# Minibinder substitutions against Mediator subunit 21

The target was Mediator of RNA polymerase II transcription subunit 21 from Didymosphaeriaceae.

Target sequence: MAPPPVFRGETTLTTIQTIDQLTTRVHELFQQAFDLYHDSKHAIVASERENASLQLRVLSETLQKDIAGQQEVSASLNVTDVAEVHVTAGYTKDEAVIRAKEDLAGLSRRIETIERLISKIVAEMVYGNFSQ

Starting binder: SDIEDLIDLIEKLEKNVGASSKTLIKAAKKAAKKLKKAEKKHKKSKKKSKKSTIKLAAAKKRLFKVMFPVILQMVDNDQADDAERVFSIVQKVF

Folding the sequences together gives this model.
């Protein structure tokens, strides 16, 4: 028996689920980075500030890798495949294309925004003076 | 001042937020106003006492804690310009 016709929506849905999982992990790590950023500036004990700064540097590297991984998986999506998911959900072909374009553009903007916010923290850590 | 700019921005967001975000925005406004008060008290302290310094740090930590979900919600709602503006002001307040 030939394999069933590939419904690209099923593969696309699996890819979207992977992207959602990666995005959730990025959000969790960004929360931790945000907390470490505060402690690197304002913890009362100097050794705690230094430890928070070290942890933030390590965490920021993990975040950058996870963001790049999410972007790589997201780049495998195209408008046609995402639109087919929307057609299956009951949208017209024209509506589905519009929604797919919005989904992909929004996905890209959201992760790029997080990347820019992390870059601001990293830039302050590298070029700023936490001891000022 | 940077904290006054943040309070003004939060108040603008409050007018444009849906019901699901109102609790977050109210918590953010309360934390920002508490930080403003803590900054004023710390500035007036002649000794910059350990207690005043600890209270200021605690108010900043609370503001950070309540502002993160606001920023993330803006990112998730495709309000990237607003999220970055809020983040920049929070960064300056620290």

All structures and binding effects described here are computed predictions, not experimental findings.

## 1. Lys61Tyr and Arg85Glu

Lys61Tyr with Arg85Glu was predicted to be highly unfavorable for binding, and the starting design remained the current lead. Binder Lys61, in helix 3, had rested against target His38 and formed a backbone hydrogen bond with it, while Arg85, in helix 4, had no steady contact. The variant could not be placed reliably, leaving the cause unclear.

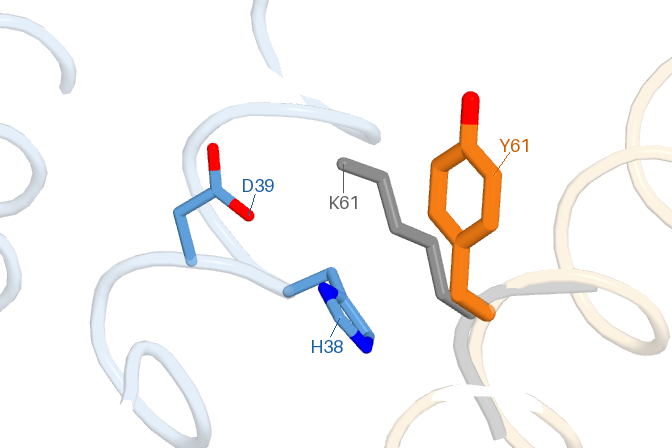
Lys61Tyr overlaid on the earlier pose near target His38 and Asp39, with the old side chain gray, the new one orange and target residues blue. Here and below, any dashes link polar atoms that lie close in one sampled model; the text counts only contacts that most of the models share.

## 2. Gln91Tyr

The Gln91Tyr substitution reduced predicted affinity and was dropped. In helix 4, binder Gln91 had lain against target Tyr37 and hydrogen-bonded to it and Glu124. A rigid ring may suit this spot less well than a flexible amide, though the variant's pose was too uncertain to tell.

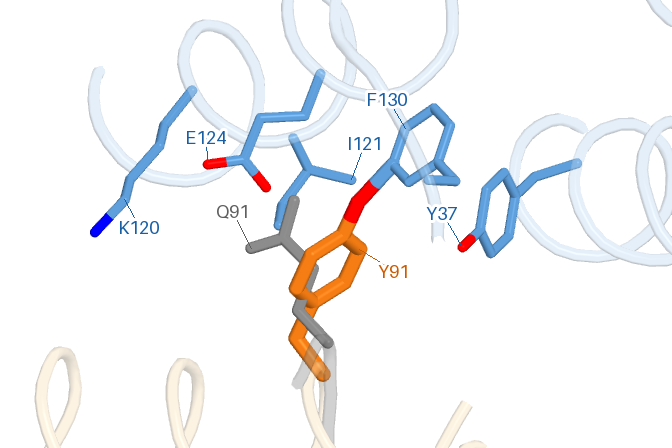
Gln91Tyr with target Tyr37, Lys120, Ile121, Glu124 and Phe130.

## 3. Phe64His

Swapping in Phe64His made a much stronger predicted binder, which became the current lead. In helix 3, Phe64 had contacted target Phe34, Tyr37 and His38. Histidine kept Phe34 and His38, traded Tyr37 for Asp35, and hydrogen-bonded to the Phe34 backbone. A smaller, polar ring probably suited this partly polar patch.

Binder Ile71 and Val90 also reached target Phe34, and binder Phe87 reached target Phe30. Binder Lys61, Glu84 and Ser88 lost contacts with target His38, Arg116 and Lys120, respectively.

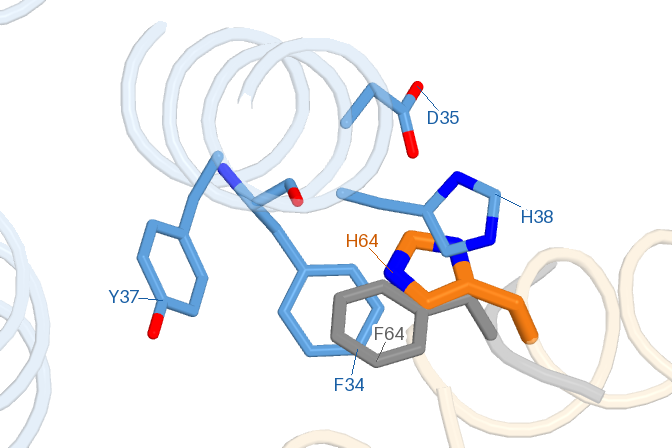
Phe64His with target Phe34, Asp35, Tyr37 and His38.

## 4. Leu72Glu and Asp78Lys

Leu72Glu and Asp78Lys in the binder greatly weakened predicted binding and were discarded. Leu72, in helix 3, had nestled against target His27 and Phe30, and loop residue Asp78 had formed a salt bridge with target Arg109. No dependable pose emerged. Placing a charge beside an aromatic ring, or lysine beside arginine, could each have been costly.

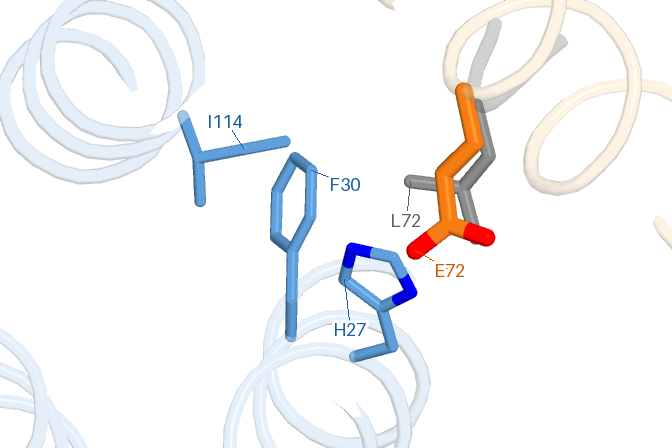
Leu72Glu overlaid on the earlier pose near target His27, Phe30 and Ile114.

## 5. Phe68Tyr

For Phe68Tyr, the predicted effect was strongly unfavorable, so the current lead stood. Binder Phe68, in helix 3, had covered target Phe30, Gln31 and Phe34. Tyrosine hydrogen-bonded to Gln31 but lost Phe30, which binder Ile71 now touched. The hydroxyl may have fitted poorly in this largely nonpolar site.

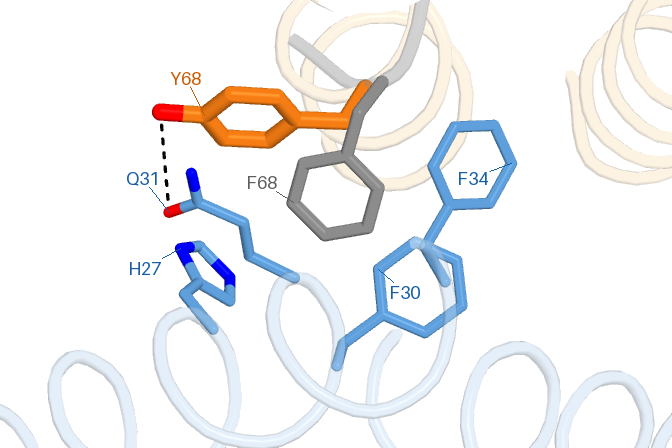
Phe68Tyr with target His27, Phe30, Gln31 and Phe34.

## 6. Val75Trp and Phe87Tyr

The Val75Trp and Phe87Tyr substitutions sharply reduced predicted affinity and were not kept. Binder Val75, in helix 3, had fitted against target Arg110, Thr113 and Ile114. Binder Phe87, in helix 4, had sat among target Phe30, Phe34, Leu117, Lys120 and Ile121. Tryptophan may have been too bulky for valine's place, but the pose was unreliable and neither change was isolated.

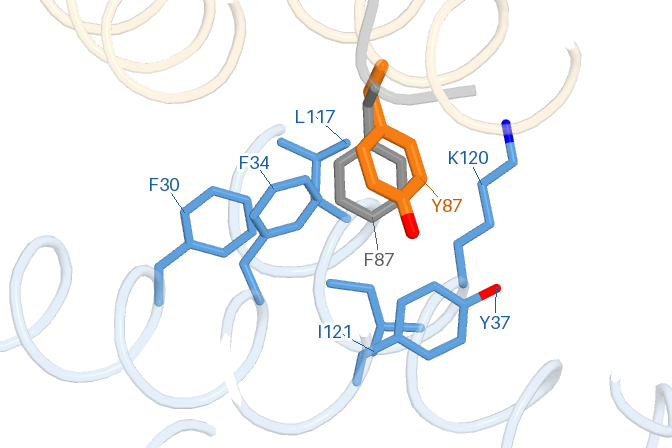
Phe87Tyr with target Phe30, Phe34, Tyr37, Leu117, Lys120 and Ile121.

## 7. Phe87Tyr and Val90Ile

Introducing Phe87Tyr and Val90Ile gave a weaker predicted binder, leaving the current lead in place. Binder Tyr87 hydrogen-bonded to the backbone of target Ile121 but lost Phe30. In helix 4, binder Ile90 touched target Phe34 as valine had. Added bulk at either position might have disturbed the fit.

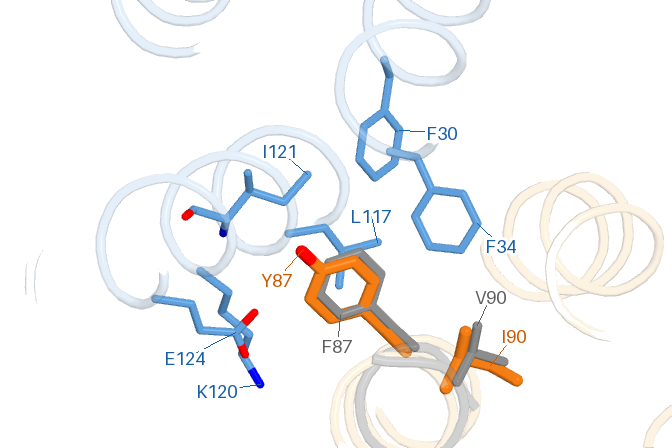
Phe87Tyr and Val90Ile with target Phe30, Phe34, Leu117, Lys120, Ile121 and Glu124.

## 8. Gln91Trp

Gln91Trp in the binder weakened predicted binding and was dropped. In the current lead, Gln91 touched target Tyr37 and made a backbone hydrogen bond with Lys41. Tryptophan lost that bond while extending to target Ile121 and Glu124, and binder His64 gained hydrogen bonds to target Asp35. As with tyrosine, a large ring seemed to suit position 91 poorly, despite the broader contact.

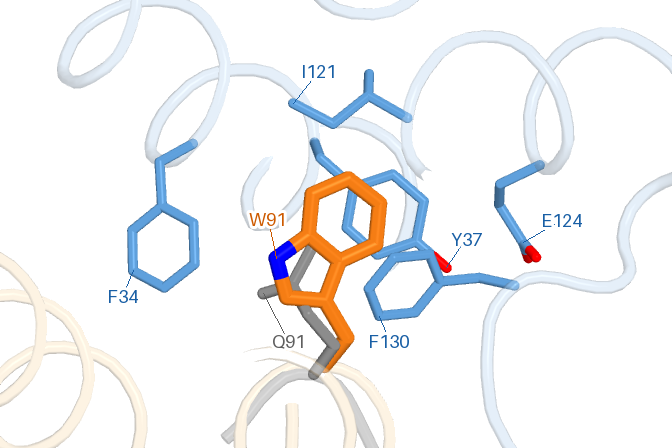
Gln91Trp with target Phe34, Tyr37, Ile121, Glu124 and Phe130.

## 9. Thr53Lys and Asp78Gly

Thr53Lys with Asp78Gly was computed to be unfavorable for binding and was set aside. Binder position 53, in helix 3, had no steady contact before or after. Gly78 only grazed target Arg109, although binder Asp76 settled against target Arg110. Losing the Asp78 salt bridge, or loosening the loop, plausibly explained the decline.

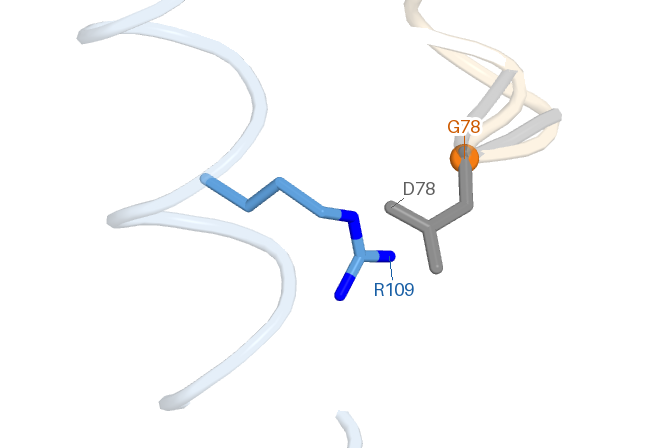
Asp78Gly with target Arg109.

## 10. Asp76Gln and Phe87Trp

The Asp76Gln and Phe87Trp substitutions greatly lowered predicted affinity and were discarded. Binder position 76, in helix 3, went from brushing target Arg110 to brushing His27. Binder Trp87 left target Phe30, Leu117 and Lys120 and reached Tyr37 and Met125. The pose shifted, separating binder Ala80 from target Thr113 and breaking the salt bridge between binder Glu84 and target Arg116. The larger ring may have forced this movement.

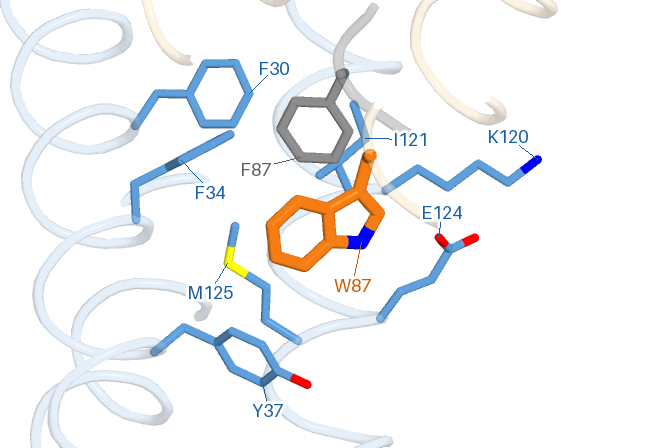
Phe87Trp with target Phe30, Phe34, Tyr37, Lys120, Ile121, Glu124 and Met125.

## 11. Leu72Ile and Ala80His

Swapping in Leu72Ile and Ala80His gave a stronger predicted binder, and both entered the current lead. Binder Ile72 preserved the contacts with target His27 and Phe30. In helix 4, binder Ala80 had simply touched target Thr113, whereas histidine hydrogen-bonded to it and lay against Arg109 and Arg110. Binder Asp78 moved its salt bridge from Arg109 to Arg110. The polar ring's reach could explain the gain, but neither substitution was tried alone.

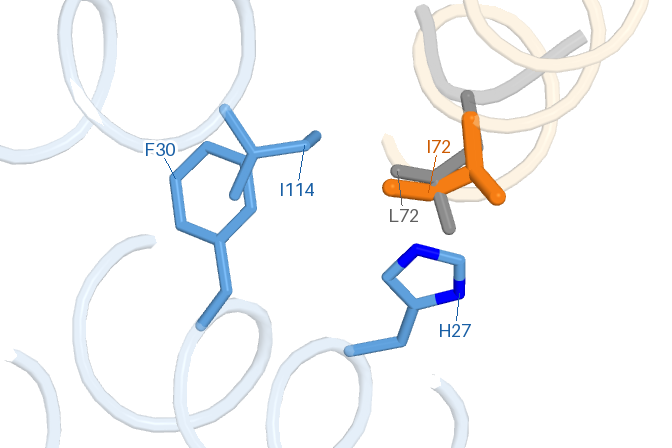
Leu72Ile with target His27, Phe30 and Ile114.

## 12. Thr53Lys and Ser88Asp

Thr53Lys and Ser88Asp in the binder left predicted binding about the same and were not adopted. Position 53 again had no steady contact. In helix 4, binder Asp88 formed a salt bridge with target Lys120, where serine had lacked a steady partner. Competition from water may have limited its value.

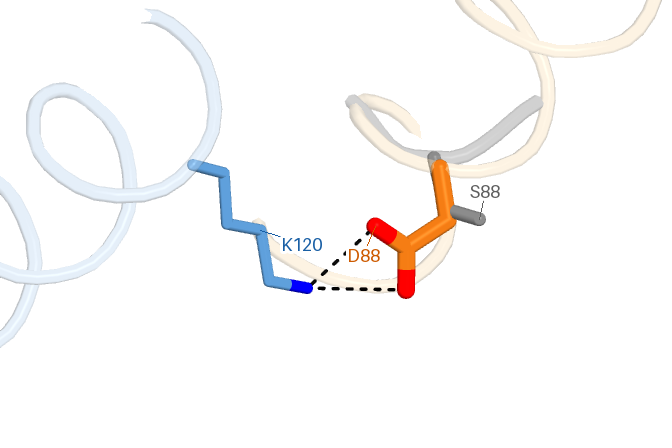
Ser88Asp with target Lys120.

## 13. His64Tyr and Ile71Ala

For His64Tyr with Ile71Ala, the modelled effect on binding was very unfavorable, and the current lead stayed. Binder Tyr64 still touched target Phe34 but lost its backbone hydrogen bond and the His38 contact. In helix 3, binder Ala71 fell short of Phe34, which isoleucine had reached. The salt bridge from binder Asp78 to target Arg110 also disappeared. Both substitutions probably loosened the hold around Phe34.

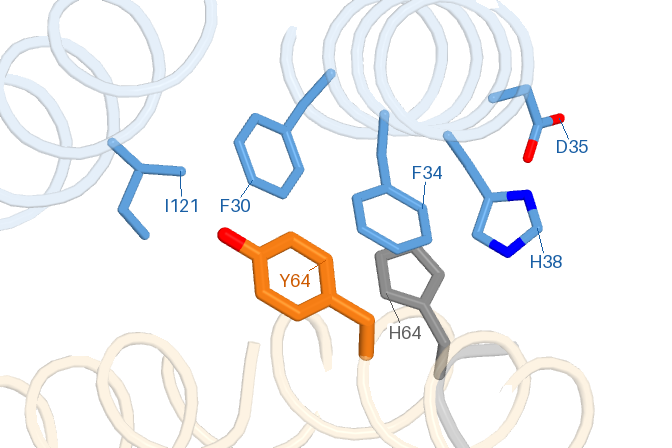
His64Tyr with target Phe30, Phe34, Asp35, His38 and Ile121.

## 14. Phe68Ile and Asp76Asn

The Phe68Ile and Asp76Asn substitutions were roughly neutral for predicted affinity and were not retained. Binder Ile68 kept target Phe30 and Gln31 but lost Phe34. Binder Asn76 hydrogen-bonded to target His27, which aspartate had only skimmed, and binder Lys65 gained a salt bridge with target Asp35. Position 68 apparently tolerated a smaller nonpolar side chain, though these gains may have masked a cost.

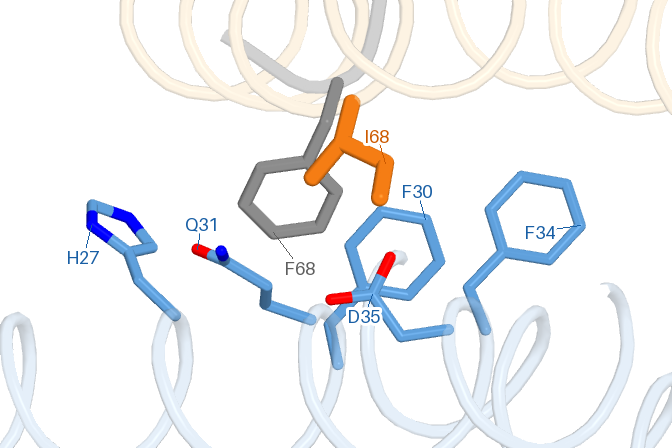
Phe68Ile with target His27, Phe30, Gln31, Phe34 and Asp35.

## 15. Phe87Tyr and Phe94Glu

Introducing Phe87Tyr and Phe94Glu produced a binder predicted to be about equally good, and the current lead was kept. Binder Tyr87 again lost target Phe30. At the binder's C-terminus, Phe94 had made a backbone hydrogen bond with target His42; glutamate instead hydrogen-bonded to His38 and lay against it and Lys41. Either tyrosine cost little here, or an acid beside these basic residues compensated.

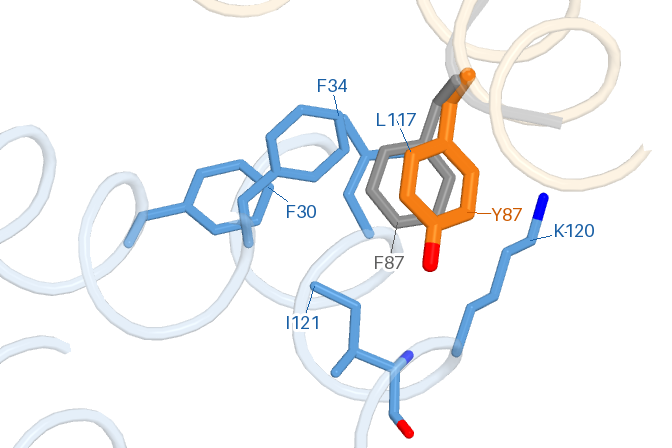
Phe87Tyr with target Phe30, Phe34, Leu117, Lys120 and Ile121.

## 16. Asp76His

Asp76His in the binder left predicted binding essentially unchanged and was not carried forward. Aspartate had only brushed target His27 and Arg110, whereas histidine rested against His27 and hydrogen-bonded to it. Target Phe30 gained binder Ile71 but lost binder Phe87, and binder Gln91 hydrogen-bonded to target Glu124. Position 76 seemed too peripheral to matter much.

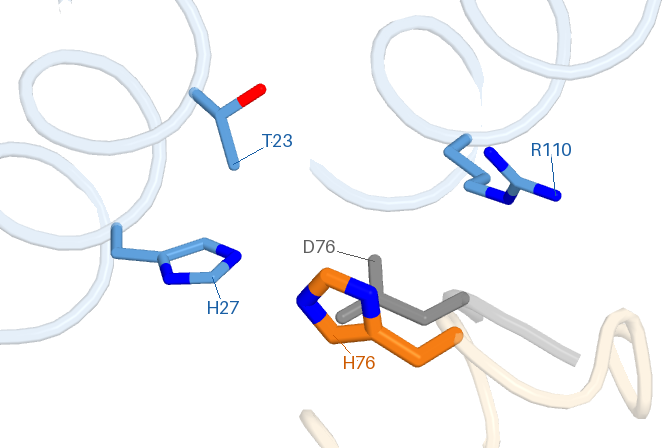
Asp76His with target Thr23, His27 and Arg110.

## 17. Phe87Tyr and Gln91Trp

Phe87Tyr with Gln91Trp was predicted to be highly unfavorable for binding and was discarded. Binder Tyr87 lost target Phe30 and Ile121, while binder Trp91 reached Ile121 and Glu124 and gave up the Lys41 backbone bond. The salt bridge from binder Asp78 to target Arg110 also broke. Gln91Trp alone had hurt an earlier lead, and enlarging both helix 4 residues may have added crowding.

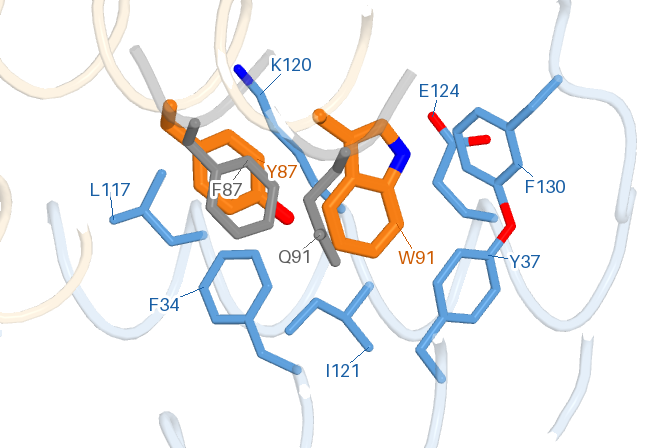
Phe87Tyr and Gln91Trp with target Phe34, Tyr37, Leu117, Lys120, Ile121, Glu124 and Phe130.

## The resulting design

The best design came from trial 11 and carried Phe64His, Leu72Ile and Ala80His. It was predicted to bind far better than the starting design, with a confidently modelled interface.

Final binder: SDIEDLIDLIEKLEKNVGASSKTLIKAAKKAAKKLKKAEKKHKKSKKKSKKSTIKLAAAKKRLHKVMFPVIIQMVDNDQHDDAERVFSIVQKVF

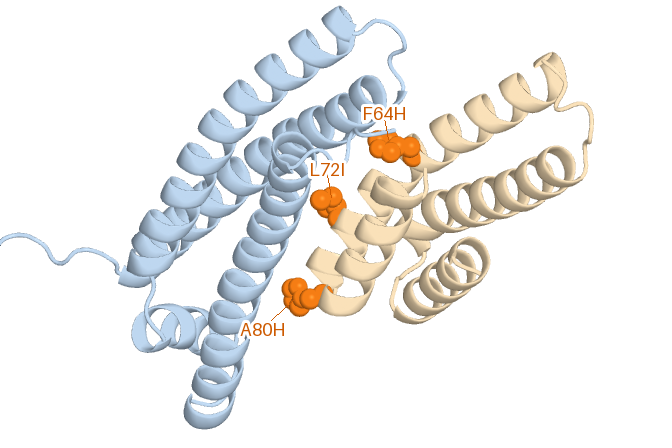
The final complex, with the target pale blue, the binder pale orange and side chains differing from the start as orange spheres.

## What the predictions favor

The predictions favored a nonpolar core of binder Phe68, Ile71, Ile72, Val75, Phe87 and Val90 over target Phe30, Phe34, Ile114, Leu117 and Ile121. Phenylalanine was the safest choice at position 87, where no variant carrying a larger ring improved.

Around that core, they favored compact polar groups. Binder His64, bonded to the target's Phe34 backbone, had the clearest support. Binder His80 beside target Thr113 helped as part of a pair with Ile72. Acidic binder residues at 78 and 84 matched target Arg110, Arg116 and Lys120, and binder Gln91 suited target Tyr37. Extra polar contacts from binder positions 76 and 88 brought no clear gain.

The predictions argued against tyrosine at binder position 68 and large rings at 91. On the less certain evidence of paired substitutions, they also disfavored tyrosine at 61 or 64, alanine at 71, a charge at 72, tryptophan at 75 or 87, and removing the acid at 78.